# Side-chain requirements of a minibinder against Hyperthermus butylicus QueE

The starting design was a helical minibinder of 99 residues, modelled against 7-carboxy-7-deazaguanine synthase (QueE) from Hyperthermus butylicus.

Target sequence: MSRSARRKTSALNTVLRVVEVFASIQGEGPFTGTYSVFVRLAGCNLRCPFCDTRYAWSLEAGKPLGVEELVEEIARYEPSLVVITGGEPLLQRHPLNSLVEGLESLGLRVQLETNGILPAPARDEQLWRVYHVVSPKDVPVRVPGAKLHPSWVDYARATGRAWFKFLVANEQHVREVAEYVAKLGIPRSRVYIMPLTPEKLDMKELLELHSRIASLAVKWRLNFSPRLHLLVQLP

Starting binder sequence: SEFLRLAKIYQRAAERALRKGDYEKAVYFLYLVAELALEKGDLELAIEYLEKAAEIAQRANLRELEARVYELLARVYEALGDKEKAEEYRRKAEEIREG

Backbone model:
């Protein structure tokens, strides 16, 4: 008895620049282990030195796709979760809201990944209703220009639909994260620390890095995020 | 030890990045090795990796990373009690931030 989403007029206003669409497992954060479809949007407002998705930095790296066609493509995977990532997906905010509307009309769960520089969703946006994993890049990794917009803390408090995930390499980084979230009033239950993982590690190296950061998470009473897709060799 | 194995992970990552000409990653990972060395209290090892990172950052014109490397070098020399070197590196970092 599911209705097709009512098609909106004008595909001209509902185009996204998309780098790739693929099925995998969500390997990070609160939804770790979930069968997911990933939608990587083009464009980023940062140039992190450790970025391993540099191919998504330019808006020109994405192909234009109509939102309606993209919803149909995603739906064919029958995902348990749709993960919208990038680059920085909020650079394409207007058509992204249209995509979220289409996915929600089919009953699909949506999670956004963002660096948190652009403001959190307003109450009248479709993005207001989805889950967000916010990965600030100002602390501890100190990427220039990467200031977290304060609205994300207010949004998390008002909705309960945002979590904060931080890349860390050592205990000093974890200490800095703990101080940062305390200053902002972000409760520990919403905070994940994740190993800053270079490319091309072998399994022993991956496990050693995971073990160190997981031990620090326990010591500092923070949640641990694995990079599970790396451990199980999925994209 | 666990710290030495983790430092080698980032050291090897920096070497791979250098072979690919990815100088930003290389400098960033060498900086992480130095942070691990400082955490362990091995100030001489921290200096070794930071000086290598600074050389690469300077030659590759990576001004922000170069300044960060100098800032950490200043902290390491302060910990060593070499106030003259510490101030030298603070000034180098400030010059980049002002330019």
């Amino acid at each position: 008895m599911s209705r097709s989403a009512r098609r909106k007029t004008s595909a001209l206003n509902t185009v996204l620049r998309v780098v790739e669409v693929f099925a995998s497992i969500q390997g990070e954060g609160p939804f770790t282990g979930t069968y997911s479809v990933f939608v990587r949007l083009a464009g980023c407002n940062l140039r992190c030195p450790f970025c391993d998705t540099r191919y998504a930095w330019s808006l020109e790296a994405g192909k234009p796709l109509g939102v309606e066609e993209l919803v149909e493509e995603i739906a064919r995977y029958e995902p348990s979760l749709v993960v919208i990532t990038g680059g920085e997906p909020l650079l394409q905010r207007h058509p992204l809201n249209s995509l979220v509307e289409g996915l929600e009309s089919l009953g699909l769960r949506v999670q956004l990944e963002t660096n948190g520089i652009l403001p959190a969703p307003a109450r009248d946006e479709q993005l207001w209703r989805v889950y967000h994993v916010v990965s600030p890049k100002d602390v501890p990794v100190r990427v220039p220009g990467a200031k977290l917009h304060p609205s994300w803390v207010d949004y998390a408090r008002a909705t309960g639909r945002a979590w904060f995930k931080f890349l860390v390499a050592n205990e000093q980084h974890v200490r800095e994260v703990a101080e940062y979230v305390a200053k902002l009033g972000i409760p520990r239950s919403r905070v994940y620390i994740m190993p800053l993982t270079p490319e091309k590690l072998d399994m022993k190296e991956l496990l050693e890095l995971h073990s160190r950061i997981a031990s620090l998470a326990v010591k500092w009473r923070l949640n641990f995020s694995p990079r599970l897709h790396l451990l199980v060799q999925l994209p | 030890s666990e710290f030495l194995r983790l430092a080698k992970i980032y050291q090897r990552a920096a070497e791979r990045a250098l072979r690919k000409g990815d100088y930003e990653k290389a400098v960033y990972f060498l900086y992480l090795v130095a942070e691990l060395a400082l955490e362990k209290g091995d100030l001489e090892l921290a200096i070794e990796y930071l000086e290598k990172a600074a050389e690469i950052a300077q030659r590759a014109n990576l001004r922000e990373l170069e300044a960060r490397v100098y800032e950490l070098l200043a902290r390491v020399y302060e910990a060593l009690g070499d106030k003259e070197k510490a101030e030298e590196y603070r000034r180098k970092a400030e010059e980049i931030r002002e330019g």

Binder helix 1 lay along the target helix bearing E205, E208, L209 and R212, and along the adjoining loop from L196 to L201. Helix 2 ran from target P49, F50 and R54 to the target segment from A169 to H173, while helix 4 reached the target loop containing V141, R142 and P144.

All structures and effects on binding were computed, and none was tested experimentally. Each variant was built on, and compared with, the best design at that point, termed the incumbent.

## The central loop around target P198

The first variant, I9V with F29Y, ranked lower than the starting design and was dropped. In helix 1, valine retained the isoleucine's contacts with target L201 and E205, and in helix 2, tyrosine rested against target P198 as phenylalanine had. The smaller valine may have filled its site less well, but the unchanged contacts did not explain the decline.

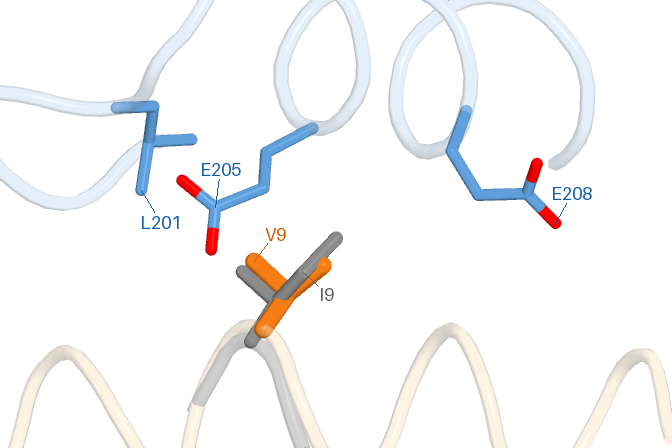
Binder mutation I9V, with the old side chain in gray, the new one in orange, and target L201, E205 and E208 in blue. Only one of the repeated predictions is pictured each time, with dashes for its possible hydrogen bonds; some don't hold up in repeat predictions, and the text doesn't count them.

Pairing F29Y with L72M gave a slightly higher rank, and both mutations were carried forward. Binder Y29 again met target P198, whereas position 72 in helix 4 had no persistent target partner as either leucine or methionine. Elsewhere, binder E2 gained a contact with target R212. The small advance could not be assigned to either mutation.

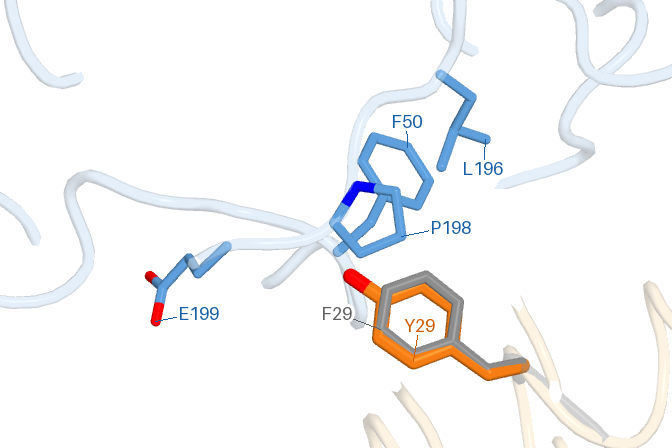
Binder mutation F29Y beside target F50, L196, P198 and E199.

R16A with the reversion M72L ranked lower. Binder R16 in helix 1 had hydrogen-bonded to the backbone of target E199, a bond that an alanine side chain cannot supply, and position 72 remained off the interface. Binder I9 gained contact with target P198, but other interactions lapsed, including the hydrogen bond from binder R68 to the backbone of target R142. Losing the arginine's hold on the central loop was a plausible cause.

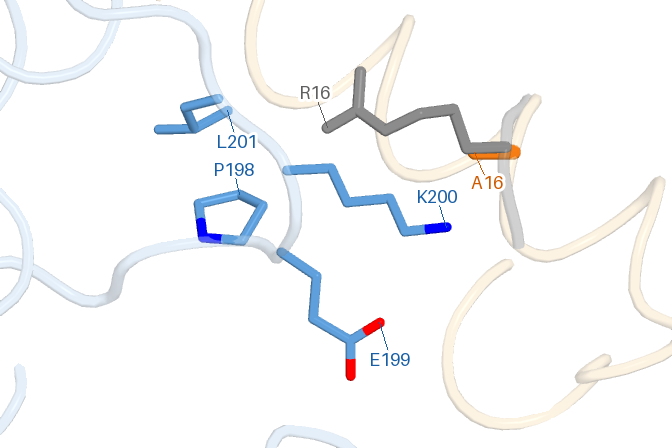
Binder mutation R16A with target P198, E199, K200 and L201.

## Polar contacts along helices 1 and 2

The combination of E35D and M72L also ranked below the incumbent. Aspartate at this helix 2 position preserved the hydrogen bonds to target N170 and H173 but, being a methylene shorter, no longer lay against the histidine. As residue 72 still had no target partner, the result suggested that the reach of glutamate was useful, although E35D was not examined alone.

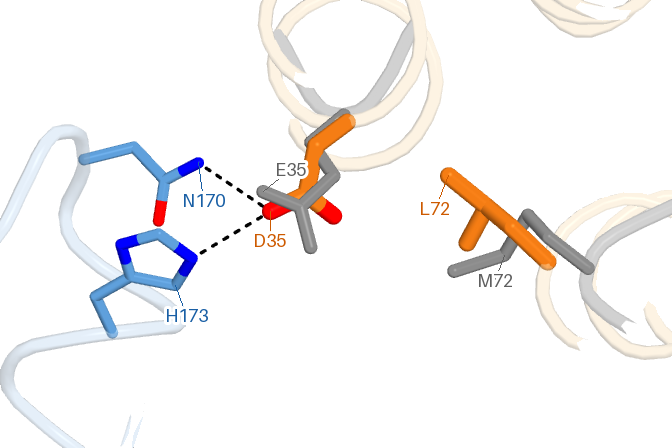
The E35D, M72L variant with target N170 and H173.

E2Q with K25Q left the rank essentially unchanged, and neither mutation was kept. In helix 1, binder Q2 still touched target R212 but traded the salt bridge to it for a hydrogen bond to target E208. In helix 2, binder K25 had contacted target F50 and the similarly charged R54 while pairing with target E199. Glutamine replaced these interactions with a hydrogen bond to the backbone of target P49. New hydrogen bonds and relief of repulsion may have balanced the lost ion pairs.

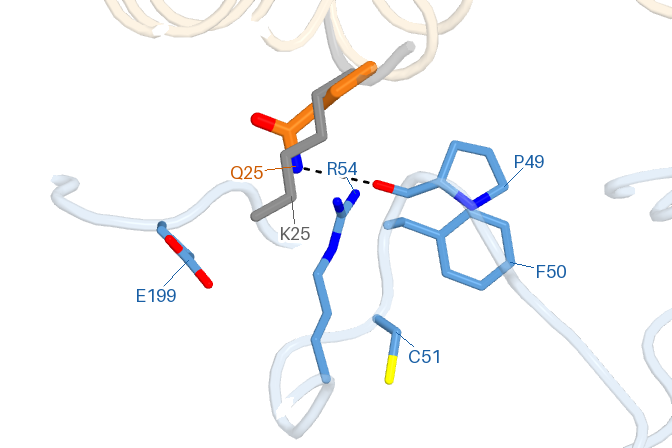
Binder mutation K25Q among target P49, F50, C51, R54 and E199.

A variant carrying K20E and M72L ranked level with the incumbent, which stayed in place. The charge reversal in helix 1 turned an unfavorable approach to target K200 into a salt bridge, while L72 stayed clear of the target. Helix 1 gained packing against target E208 and L209, but helix 2 lost some against target R54 and H173. An apparently better charge match thus brought no net benefit in this combination.

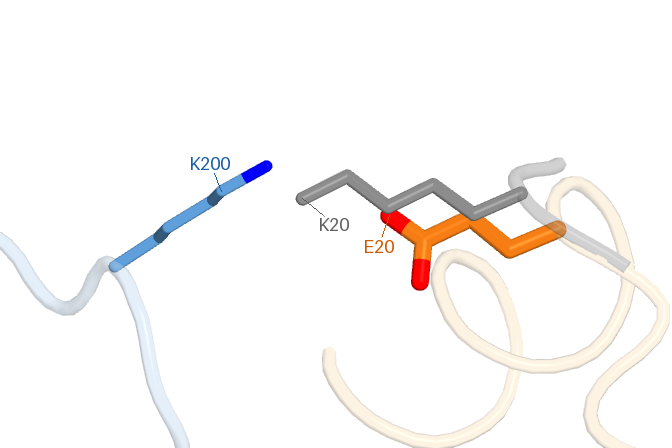
Binder mutation K20E opposite target K200.

## The edge at target P49 and R54

E24D with M72L ranked higher and became the incumbent, which now differed from the start only by E24D and F29Y. Near the beginning of helix 2, aspartate kept the glutamate's contact with target P49 and added a salt bridge to target R54, which ceased to pair with binder D22. Binder L65 also came against target P49. The shorter side chain may have positioned its carboxylate better for the arginine. M72L made no contact and had accompanied no earlier gain, so E24D was the likelier contributor.

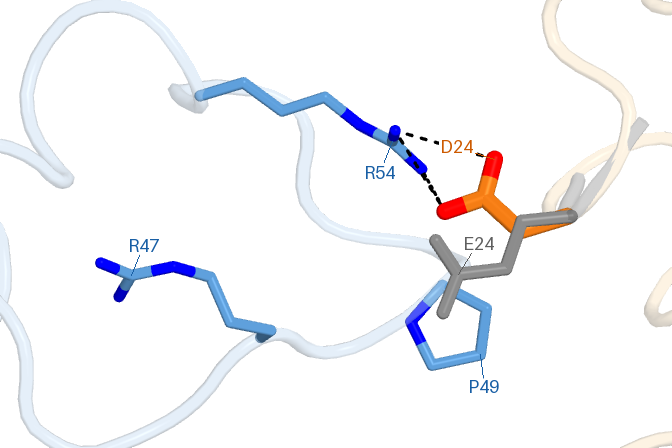
Binder mutation E24D with target R47, P49 and R54.

Introducing D24E together with E78R lowered the rank. The restored glutamate only grazed target P49 and R54, and that arginine returned to binder D22. Position 78 in helix 4 engaged the target neither before nor after, and binder L36 lost its contact with target N170.

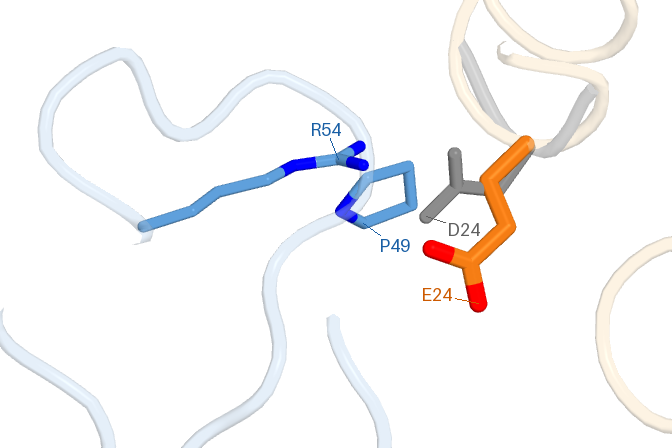
Binder mutation D24E beside target P49 and R54.

When D24E was combined with R75L, the variant again ranked lower, and D24 was retained. Binder E24 touched target P49 but ceded the salt bridge with target R54 to binder D22, while position 75 in helix 4 made no lasting contact in either form. Packing was also lost between binder L65 and target P49, and between binder E35 and target H173. The repeated decline with different accompanying mutations supported a preference for aspartate at position 24.

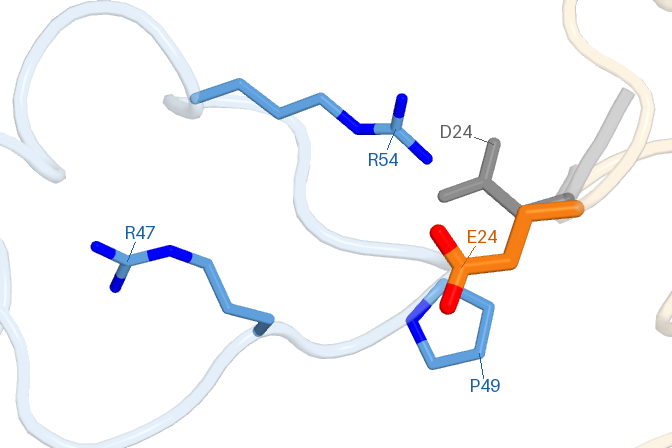
Binder mutation D24E with target R47, P49 and R54.

## The flanks at target L209 and R142

L6I with R68L ranked above the incumbent, and both mutations were adopted. In helix 1, isoleucine maintained the leucine's contacts with target L209 and R212 and added target E208, while binder Y10 gained contact with target L209. In helix 4, L68 gave up the arginine's hydrogen bonds to the backbone of target V141 and R142 but still lay against R142. That target arginine now formed a salt bridge with binder E35, although it also sat near the positive binder R75. Removing a positive charge beside it may have helped, but the two mutations were not separated.

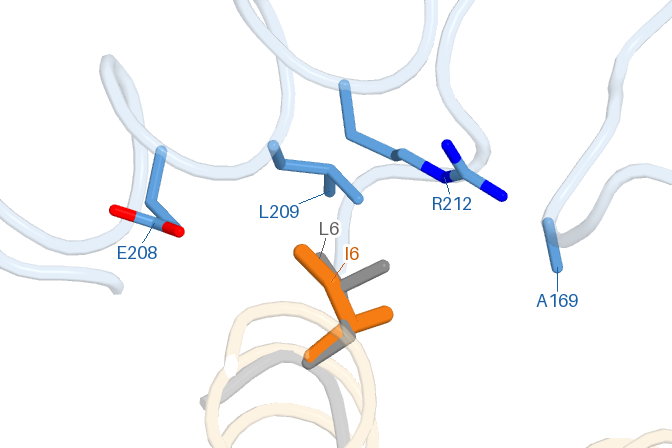
Binder mutation L6I with target A169, E208, L209 and R212.

The triple mutation I6L, D24E and L68E ranked lower. Binder L6 lost contact with target E208, and E24 kept target P49 but lost the salt bridge to target R54. Binder E68 rested against target R142, as leucine had, without forming an ion pair despite its opposite charge. The decline matched the other D24E variants and so could not be taken as specific evidence against glutamate at position 68.

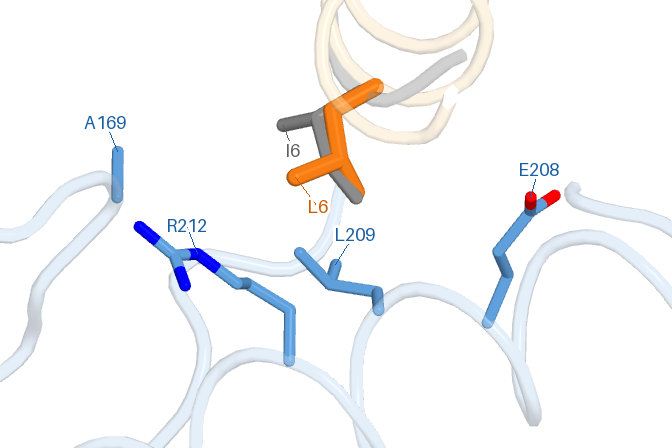
Binder mutation I6L beside target A169, E208, L209 and R212.

Together, I6L, K20R and E71D made no appreciable difference to the rank and were not carried forward. Position 6 again lost target E208, and binder Y10 lost target L209. Binder K20 had paired with target E199 in this incumbent, whereas arginine only brushed it, and position 71 in helix 4 lay outside the interface with either acid. This tolerance of leucine at position 6 hinted that R68L had contributed more than L6I to the earlier gain.

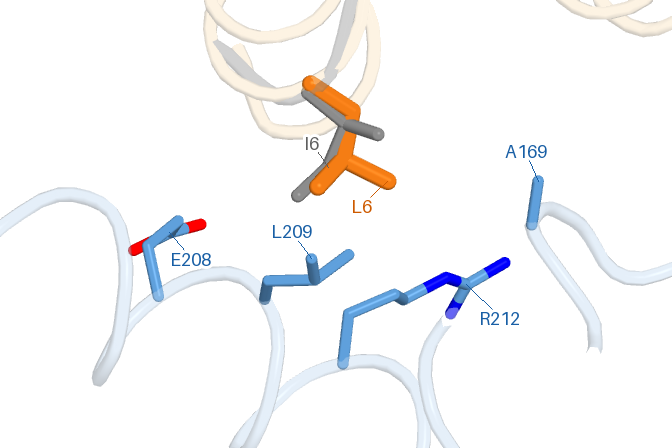
Binder mutation I6L, shown with target A169, E208, L209 and R212.

## The middle of the binding face

Y10E, Y28L and E35Q in combination ranked far lower. In the incumbent, binder Y10 in helix 1 had contacted target A169, P198 and L209 and hydrogen-bonded to the backbone of target L196. In helix 2, Y28 had covered target P49 and F50 and bonded to the backbone of target V141, and E35 had linked target R142, N170 and H173. The variant could not be placed reliably on the target, so its new contacts were uninterpretable. A charge in a largely nonpolar site, a missing aromatic ring and a neutralized salt bridge could each have contributed.

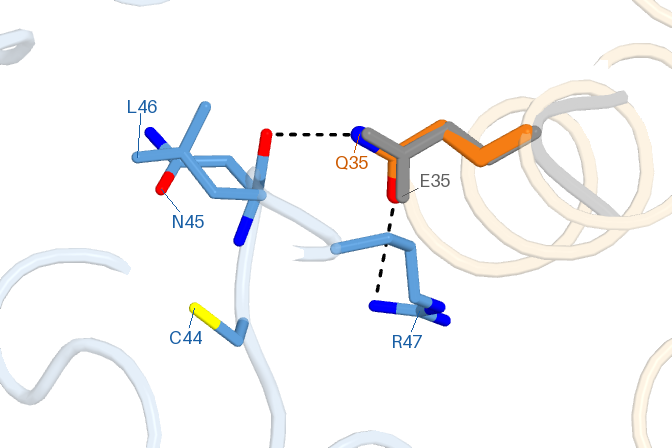
Binder mutation E35Q, with the previous binder superimposed on the new pose and target C44, N45, L46 and R47 drawn.

Y10L alone ranked about the same as the incumbent and was not adopted. Leucine retained contact with target P198 but lost target A169 and L209 and the hydrogen bond to the L196 backbone. Binder I6, L36 and E39 also shed interactions. These losses did not account for the steady rank, which suggested that a hydrophobic side chain against the proline could suffice without the tyrosine hydroxyl.

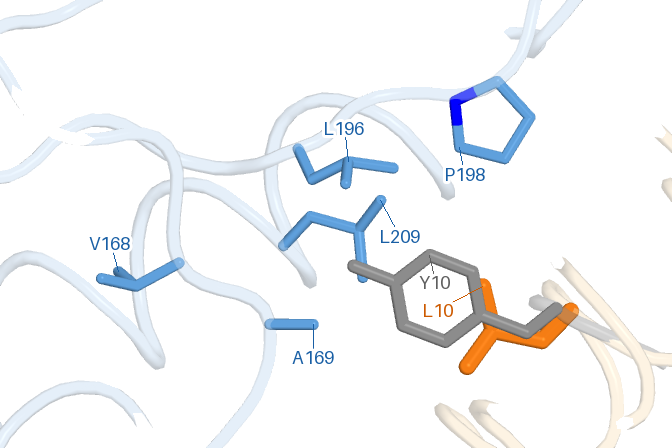
Binder mutation Y10L with target V168, A169, L196, P198 and L209.

## The interface as a whole

The best design overall carried L6I, E24D, F29Y and R68L. It ranked far higher than the starting design, and its interface was predicted with confidence.

Final binder sequence: SEFLRIAKIYQRAAERALRKGDYDKAVYYLYLVAELALEKGDLELAIEYLEKAAEIAQRANLRELEALVYELLARVYEALGDKEKAEEYRRKAEEIREG

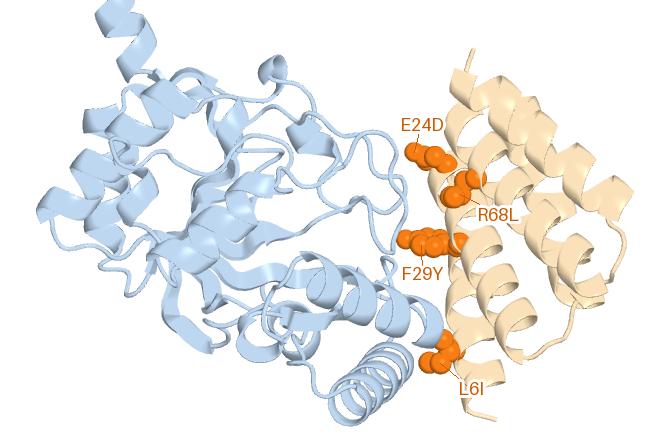
The final complex, with the target in pale blue, the binder in pale orange, and side chains that differ from the start as orange spheres.

The predictions favored a nonpolar center bordered by well-placed polar groups. Binder I6, I9, Y10, A13, Y29 and L32 covered the surface around target A169, L196, P198, L201 and L209, and binder Y28 covered target P49 and F50. Leucine was tolerated at positions 6 and 10. Around this center, the preferred design had arginine at 16 for the target E199 backbone, a short aspartate at 24 for target R54, a longer glutamate at 35 for target R142, N170 and H173, and an uncharged leucine at 68 against target R142.

The predictions argued against shortening binder residues 9, 16 or 35, against lengthening residue 24, and most strongly against combining an acid at 10 with loss of the ring at 28 and the charge at 35. Because nearly all mutations were made in combination, most of these positional preferences remained inferences.